# Reading a nanobody interface with YbeY

Target, the rRNA maturation RNase YbeY from Candidatus Curtissbacteria (possibly one domain): MVRVLITTESQYPIDQKVVKKAIFDTLKRCKIKGDYEISVLVAGKKKMLDLSRKYLKDNSLHEVLAFSQEESGGSFGKPRDNVLRLGDVVLCWPEVLKCASCDGVETDDEVYLLTTHAVLHLLGEHHD

Starting nanobody: EVQLVESGGGLVRAGGSLRLSCAASLRGVNARNVEMGWFRQDPGKEREFVAAITIRFGDTSYPDSVKGRFTISKDNARNAVYLQMNNLKPEDTAVYYCAVSSDIYSFGGNYDYWGQGTQVTVSS

Structure prediction before any mutation:
């Protein structure tokens, strides 16, 4: 079982079902067992640049970032002691739109791809 | 049009290594959002998934039978993927095929385009 906590800046119109589907599909394919929590922030350019500067030490704007529990301490509440935290995913909504347009795909398809990649990154940080 | 050309096959003793290459021409598909893979097949048997890599992200997948021994990699500038095969065993003997899927996370499923294959023979 996995708990997905999604927070959206500025009412960005992301389809949260797509984010959850990408996470569940990735965990199922990787045969991940146990109870986990993952946080997803849908952010604008300013927040994403701030995170790039703080954690990557660069000024590059990224479509998606993923931070393991070791790289950040962030969590959106944890009422259960037996739930393990995979980490944080941050999606930059304006960059998601830009990349979907450039690739000629639906926005939902781009969200699915970026979220899948981010979860694989988190799983590599924790499970190798 | 998609064209795939494998190379690097041959005869090798057990415990040895080979590196397969697949040169790809990916006209007619979105080359950024594809998965490329390697499959192998003995005569009279079904093709077996060996390795996959997403071209956009470099995410890889392997079955347990080759995990730790085989490594897939890519060179986006050359539109090529490689399969490094180490610690080869006689059971690795097969025709190896390069393949492309327009479904970027199919990981062994729904491959649309196939190469002609290259023979790998591992002698004891």
């Amino acid at each position: 079982m996995v708990r997905v906590l999604i927070t959206t800046e500025s009412q960005y119109p992301i389809d949260q079902k797509v984010v959850k589907k990408a996470i569940f599909d990735t965990l199922k394919r990787c045969k991940i067992k146990g109870d986990y929590e993952i946080s997803v922030l849908v952010a604008g350019k300013k927040k994403m640049l701030d995170l790039s500067r703080k954690y990557l030490k660069d000024n590059s704007l990224h479509e998606v970032l993923a931070f393991s529990q070791e790289e950040s301490g962030g969590s959106f509440g944890k009422p259960r002691d037996n739930v393990l935290r995979l980490g944080d995913v941050v999606l930059c909504w304006p960059e998601v739109l830009k990349c979907a347009s450039c690739d000629g795909v639906e926005t939902d398809d781009e969200v699915y791809l970026l979220t899948t990649h981010a979860v694989l990154h988190l799983l590599g940080e924790h499970h190798d | 049009e998609v064209q795939l050309v494998e190379s690097g096959g041959g005869l090798v003793r057990a415990g040895g290594s080979l590196r397969l290459s697949c040169a790809a021409s990916l006209r007619g598909v979105n080359a950024r959002n594809v998965e490329m893979g390697w499959f192998r097949q003995d005569p009279g048997k079904e093709r077996e998934f060996v390795a996959a890599i997403t071209i956009r992200f470099g995410d890889t997948s392997y079955p347990d039978s080759v995990k730790g021994r085989f490594t897939i990699s890519k060179d986006n500038a050359r539109n090529a993927v490689y399969l490094q095969m180490n610690n080869l065993k006689p059971e690795d003997t097969a025709v190896y095929y390069c393949a492309v899927s327009s479904d970027i996370y199919s990981f062994g499923g729904n491959y649309d385009y196939w190469g002609q294959g290259t023979q790998v023979t591992v002698s004891s």

The target site is mostly helical. It combines acidic residues (Glu63, Asp103, Asp109, Glu110) and hydrophobic ones (Val105, Leu113, Leu114, Leu120) with Arg29, Thr116 and His117.

All structures and outcomes here are computed, and none has been checked by experiment. Each step makes substitutions in the baseline, the best nanobody so far. Numbering is sequential along each chain, without an antibody scheme.

## Step 1: arginine 56 to lysine, phenylalanine 57 to aspartate, phenylalanine 107 to leucine

In CDR2, Arg56 forms salt bridges with target Glu63, Asp103 and Glu110, while Phe57 covers target Leu113, Leu114 and His117. In CDR3, Phe107 rests against target Arg29. Do these substitutions improve or worsen binding?

Prediction: They worsen it greatly, leaving no reliable pose. Placing a charge against leucines is one plausible cost.

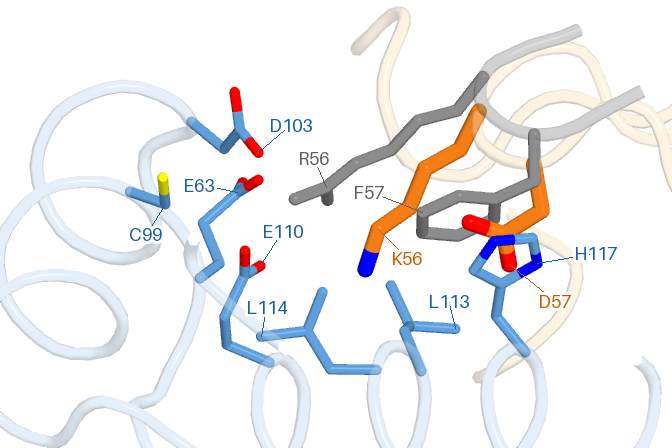
Lys56 and Asp57 on the baseline pose near target Glu63, Asp103 and Leu113, with old side chains gray, new ones orange and target residues blue. In every panel, a dashed line is a polar contact in that particular model; some don't hold up in repeat predictions, and the text doesn't count them.

## Step 2: phenylalanine 57 to leucine, phenylalanine 107 to isoleucine

These rings meet the target's Leu113 patch and Arg29, respectively. Is binding increased, decreased or unchanged?

Prediction: Sharply decreased. No dependable complex emerges, suggesting that hydrophobicity alone is insufficient at one or both positions.

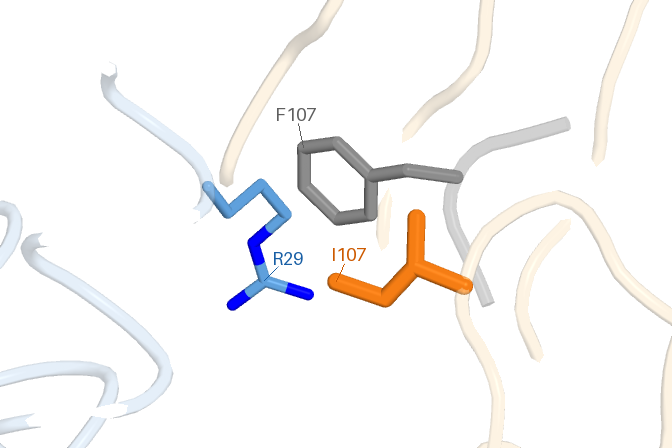
Ile107 on the baseline pose beside target Arg29.

## Step 3: arginine 56 to histidine, tyrosine 105 to serine

Arg56 pairs with the target's acids. Tyr105, in CDR3, packs against target Leu113, Thr116 and Leu120 and makes a backbone hydrogen bond to target Arg29. Is this pair favourable or unfavourable?

Prediction: Strongly unfavourable, with placement uncertain. Histidine is shorter and mostly neutral, and serine offers little packing surface, so either could be responsible.

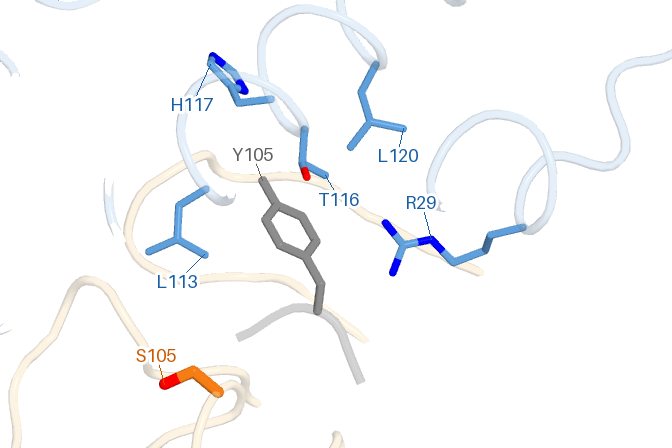
Ser105 on the baseline pose near target Arg29, Leu113 and Leu120.

## Step 4: phenylalanine 57 to tryptophan, aspartate 59 to tyrosine, isoleucine 104 to serine

Phe57 and CDR3's Ile104 both contact target Leu113. Asp59, in CDR2, hydrogen-bonds to target His117 and lies against target Leu120. How does this variant bind compared with the baseline?

Prediction: Far more weakly, without a convincing pose. Two larger rings may crowd CDR2, while serine removes hydrophobic surface.

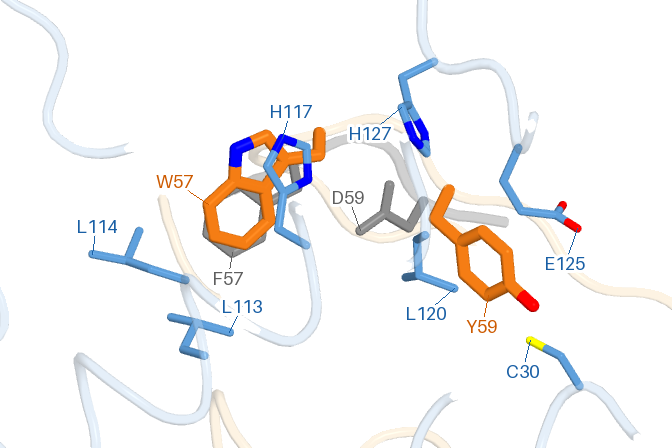
Trp57 and Tyr59 near target Leu114, His117 and Leu120.

## Step 5: asparagine 33 to phenylalanine, isoleucine 55 to threonine

Asn33, in CDR1, only grazes target Asp103 and Leu113. Ile55, in CDR2, has no lasting target contact. Is this variant worse at binding?

Prediction: No, it is better, and becomes the baseline. Phe33 packs against target Asp103, Val105, Asp109, Glu110 and Leu113, probably filling underused space, though Thr55, still without steady contact, could contribute indirectly. Binder Arg56 gains packing against target Leu113, while binder Phe107 loses its hold on target Arg29.

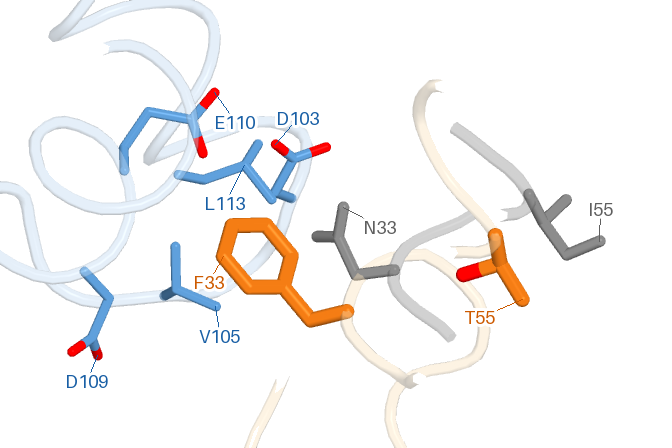
Phe33 and Thr55, shown with target Asp103, Val105 and Leu113.

## Step 6: arginine 32 to serine, phenylalanine 33 to tyrosine, arginine 56 to tyrosine

Arg32, in CDR1, forms a salt bridge with target Asp103. Phe33 covers the target's Val105 patch, and Arg56 bridges the nearby acids. Does binding improve or worsen?

Prediction: It worsens. Tyr33 hydrogen-bonds to target Asp103 and Glu110, but Ser32 loses contact and Tyr56 keeps only the packing against target Leu113. The new bonds apparently cannot repay the lost salt bridges.

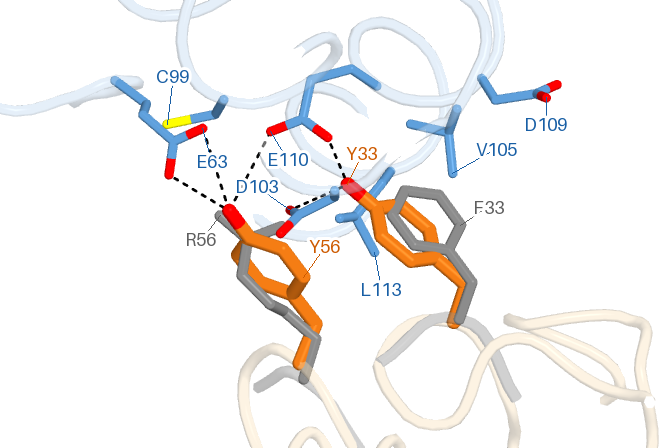
Tyr33 and Tyr56 near target Glu63, Asp103 and Glu110.

## Step 7: tyrosine 105 to phenylalanine, serine 106 to aspartate

Tyr105 lies across target Leu113, Thr116 and Leu120, and neighbouring Ser106 brushes target Arg29. Is binding increased, decreased or unchanged?

Prediction: Greatly decreased, with no trustworthy pose. The missing hydroxyl or the added charge could matter, but the known contacts do not explain so large a loss.

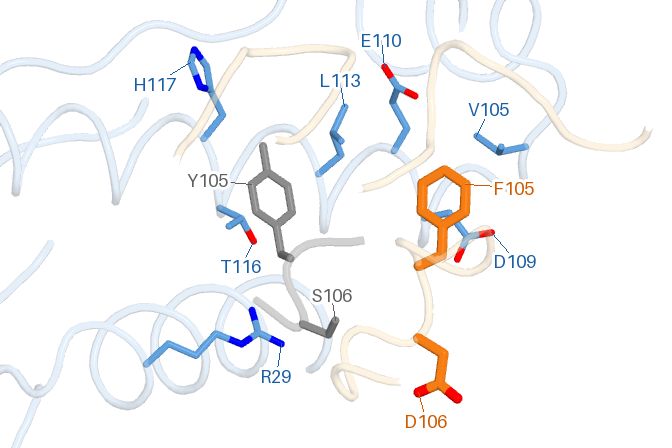
Phe105 and Asp106 on the baseline pose near target Arg29, Leu113 and Thr116.

## Step 8: arginine 56 to valine, serine 106 to glutamate

Arg56 engages the target's acids and Leu113, whereas Ser106 has only slight contact with target Arg29. Are these substitutions favourable or unfavourable?

Prediction: Unfavourable. The nanobody adopts a different pose, with Val56 against target His117 and Glu106 forming a salt bridge with target Arg29. That bridge seems a poor trade for those of Arg56.

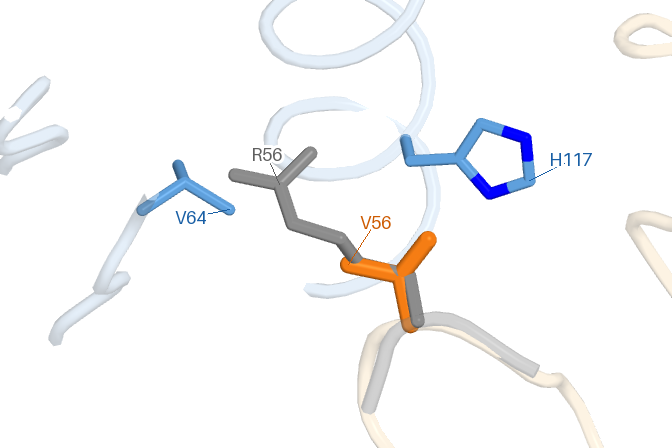
Val56 near target Val64 and His117, with the old binder overlaid on the new pose.

## Step 9: aspartate 59 to methionine, serine 106 to asparagine

Asp59 hydrogen-bonds to target His117, and Ser106 skims target Arg29. How does this variant's binding compare with the baseline's?

Prediction: It is much weaker, and the pose is unresolved. Methionine is a poor hydrogen-bond partner, a likely cost, although Asn106 may share the blame.

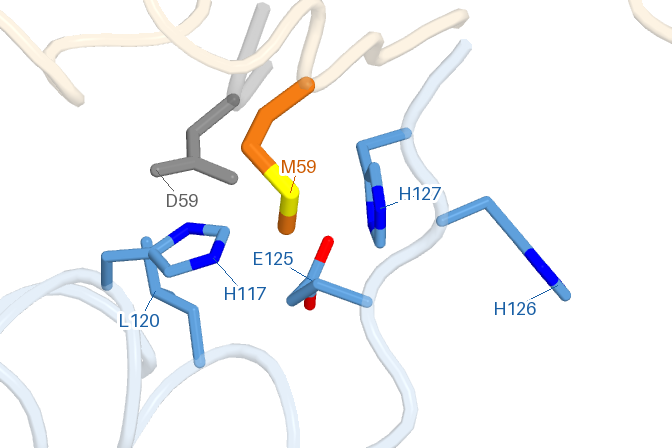
Met59 near target His117, Leu120 and Glu125.

## Step 10: phenylalanine 33 to asparagine, tyrosine 105 to phenylalanine

Phe33 and Tyr105 each pack broadly, and both reach target Leu113. Is this variant worse at binding?

Prediction: Yes, far worse, with no credible placement. Asn33 probably gives up packing, yet the starting design has it and still docks. Together with step 7, this casts suspicion on Phe105.

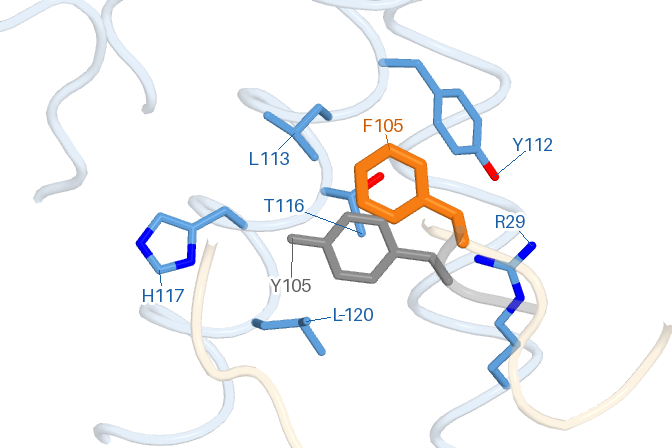
Phe105 on the baseline pose near target Tyr112, Leu113 and Thr116.

## Step 11: phenylalanine 33 to histidine, tyrosine 105 to methionine

Phe33 sits against target Val105 and its acidic neighbours, while Tyr105 spans target Leu113 to Leu120. Do these substitutions improve or worsen binding?

Prediction: They worsen it. His33 retains much of the packing and hydrogen-bonds to target Glu110. Met105 contacts target Tyr112 in place of the tyrosine's partners, plausibly the greater loss.

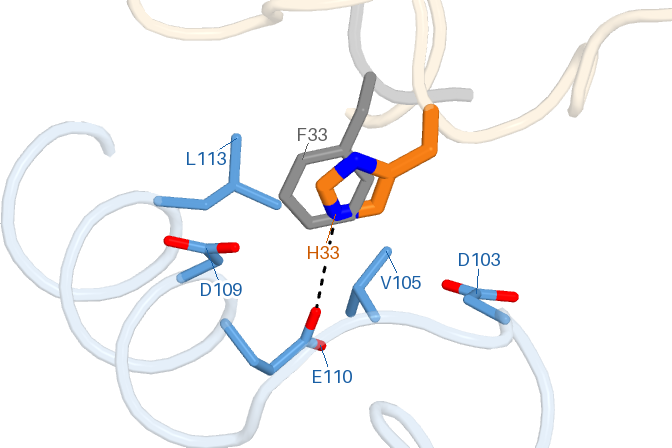
His33 near target Asp103, Val105 and Glu110.

## Step 12: arginine 32 to asparagine, arginine 56 to histidine

Both arginines pair with target Asp103, and Arg56 also reaches target Glu63 and Glu110. Is binding increased, decreased or unchanged?

Prediction: Steeply decreased, with no reliable complex. Shorter, largely neutral side chains probably complement this acidic patch poorly.

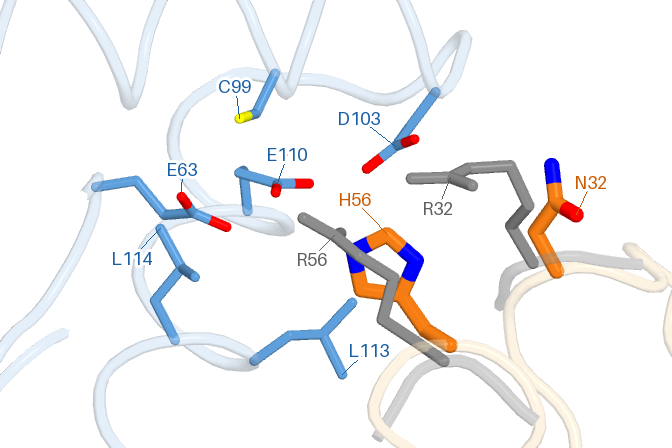
Asn32 and His56 near target Glu63, Asp103 and Glu110.

## Step 13: serine 102 to arginine, isoleucine 104 to proline

In CDR3, Ser102 has no steady target contact, and Ile104 now only grazes target Leu113. Is this pair favourable or unfavourable?

Prediction: Favourable, and both carry forward. Pro104 packs against target Leu113, and binder Phe107 regains target Arg29. Proline may stiffen the loop in a useful shape, while Arg102, without a stable partner, could act indirectly.

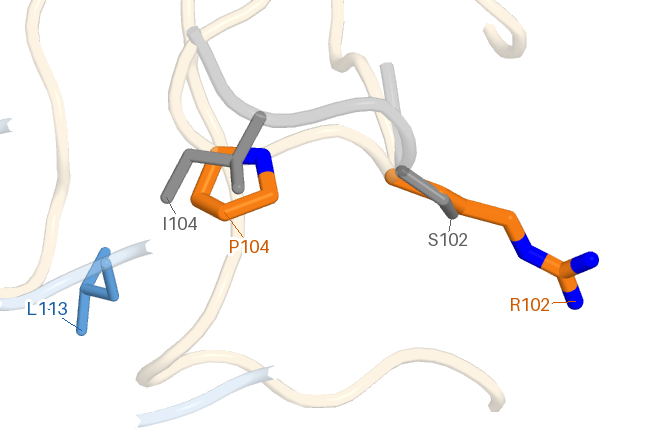
Arg102 and Pro104, shown with target Leu113.

## Step 14: phenylalanine 33 to asparagine, proline 104 to isoleucine

Phe33 covers the target's Val105 patch, and Pro104 rests on target Leu113. How does a variant restoring both original residues bind compared with the baseline?

Prediction: More weakly. Ile104 still packs against target Leu113, but Asn33 hardly reaches the target. The lost ring is the likelier cause, though loop flexibility may also matter.

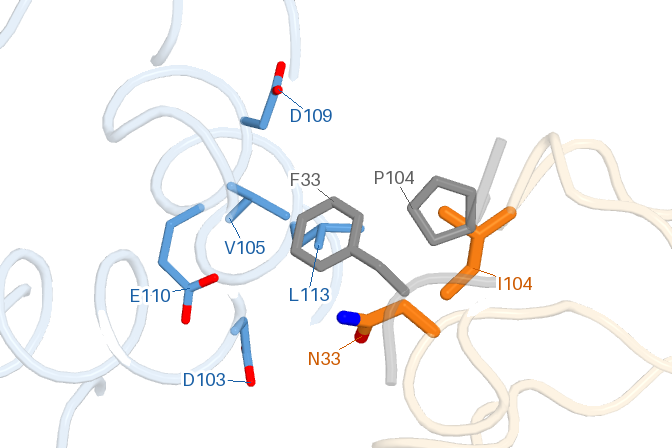
Asn33 and Ile104 near target Asp103, Val105 and Leu113.

## Step 15: valine 34 to isoleucine, threonine 54 to asparagine, phenylalanine 107 to methionine

Val34 in CDR1 and Thr54 in CDR2 lack steady target contacts. Phe107 now packs against target Arg29 and Leu120. Is this variant worse at binding?

Prediction: No, it is better, and becomes the baseline. Met107 keeps both partners, Asn54 brushes target Leu113, and Ile34 makes no lasting contact. These contacts do not explain the gain, though flexible methionine may fit more comfortably.

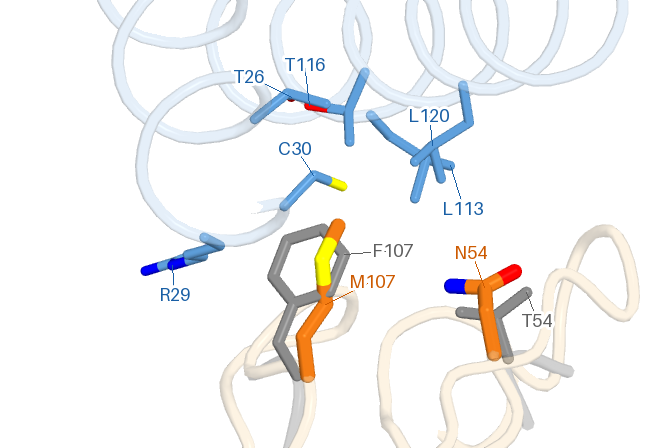
Met107 and Asn54 near target Arg29, Leu113 and Leu120.

## Step 16: aspartate 59 to histidine, tyrosine 105 to aspartate, serine 106 to glutamine

Asp59 hydrogen-bonds to target His117, Tyr105 covers target Leu113, Thr116, His117 and Leu120, and Ser106 grazes target Arg29. Does binding improve or worsen?

Prediction: It worsens severely, leaving the pose uncertain. Swapping a broadly packed ring for a small charged group is a likely contributor.

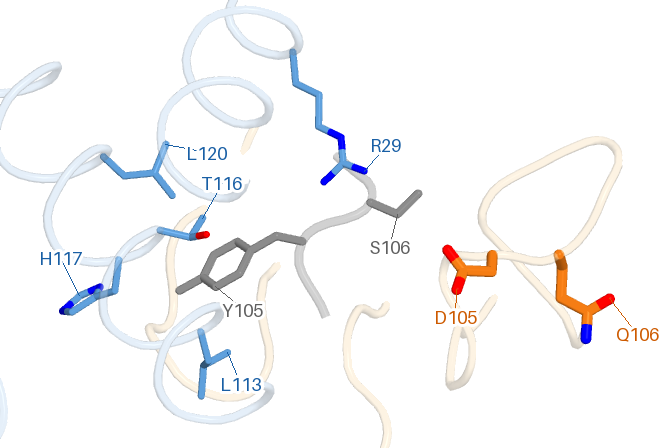
Asp105 and Gln106 on the baseline pose near target Arg29, Leu113 and Leu120.

## The resulting design

The best design comes from step 15 and carries Phe33, Ile34, Asn54, Thr55, Arg102, Pro104 and Met107. It is predicted to bind far better than the start, through a confidently modelled interface.

Final nanobody: EVQLVESGGGLVRAGGSLRLSCAASLRGVNARFIEMGWFRQDPGKEREFVAAINTRFGDTSYPDSVKGRFTISKDNARNAVYLQMNNLKPEDTAVYYCAVSRDPYSMGGNYDYWGQGTQVTVSS

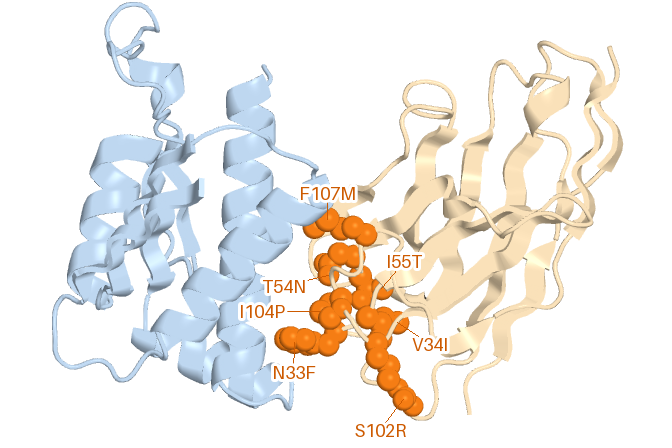
The final complex, with the target pale blue, the nanobody pale orange and substituted side chains as orange spheres.

## What this target wants

The predictions favour long, positive side chains facing the target's acids: binder Arg32 and Arg56 pair with target Asp103, and Arg56 also with target Glu63. They favour hydrophobic packing around target Leu113, supplied by binder Phe33, Phe57, Pro104 and Tyr105, with binder Met107 against target Arg29 and Leu120.

Polar contacts complete the modelled interface. Binder Asp59 hydrogen-bonds to target His117, binder Asn30 hydrogen-bonds to the backbone of target Asp103, and the binder's own Asp103 forms a salt bridge with target Arg29.

The predictions disfavour trading salt bridges or broad packing for isolated polar contacts. Every variant replacing binder Arg32, Arg56, Phe57, Asp59, Tyr105 or Ser106 fares worse, although substitutions always come in groups, so individual effects remain inferred. The predicted gains come from sets that preserve this core and alter lightly engaged positions around it.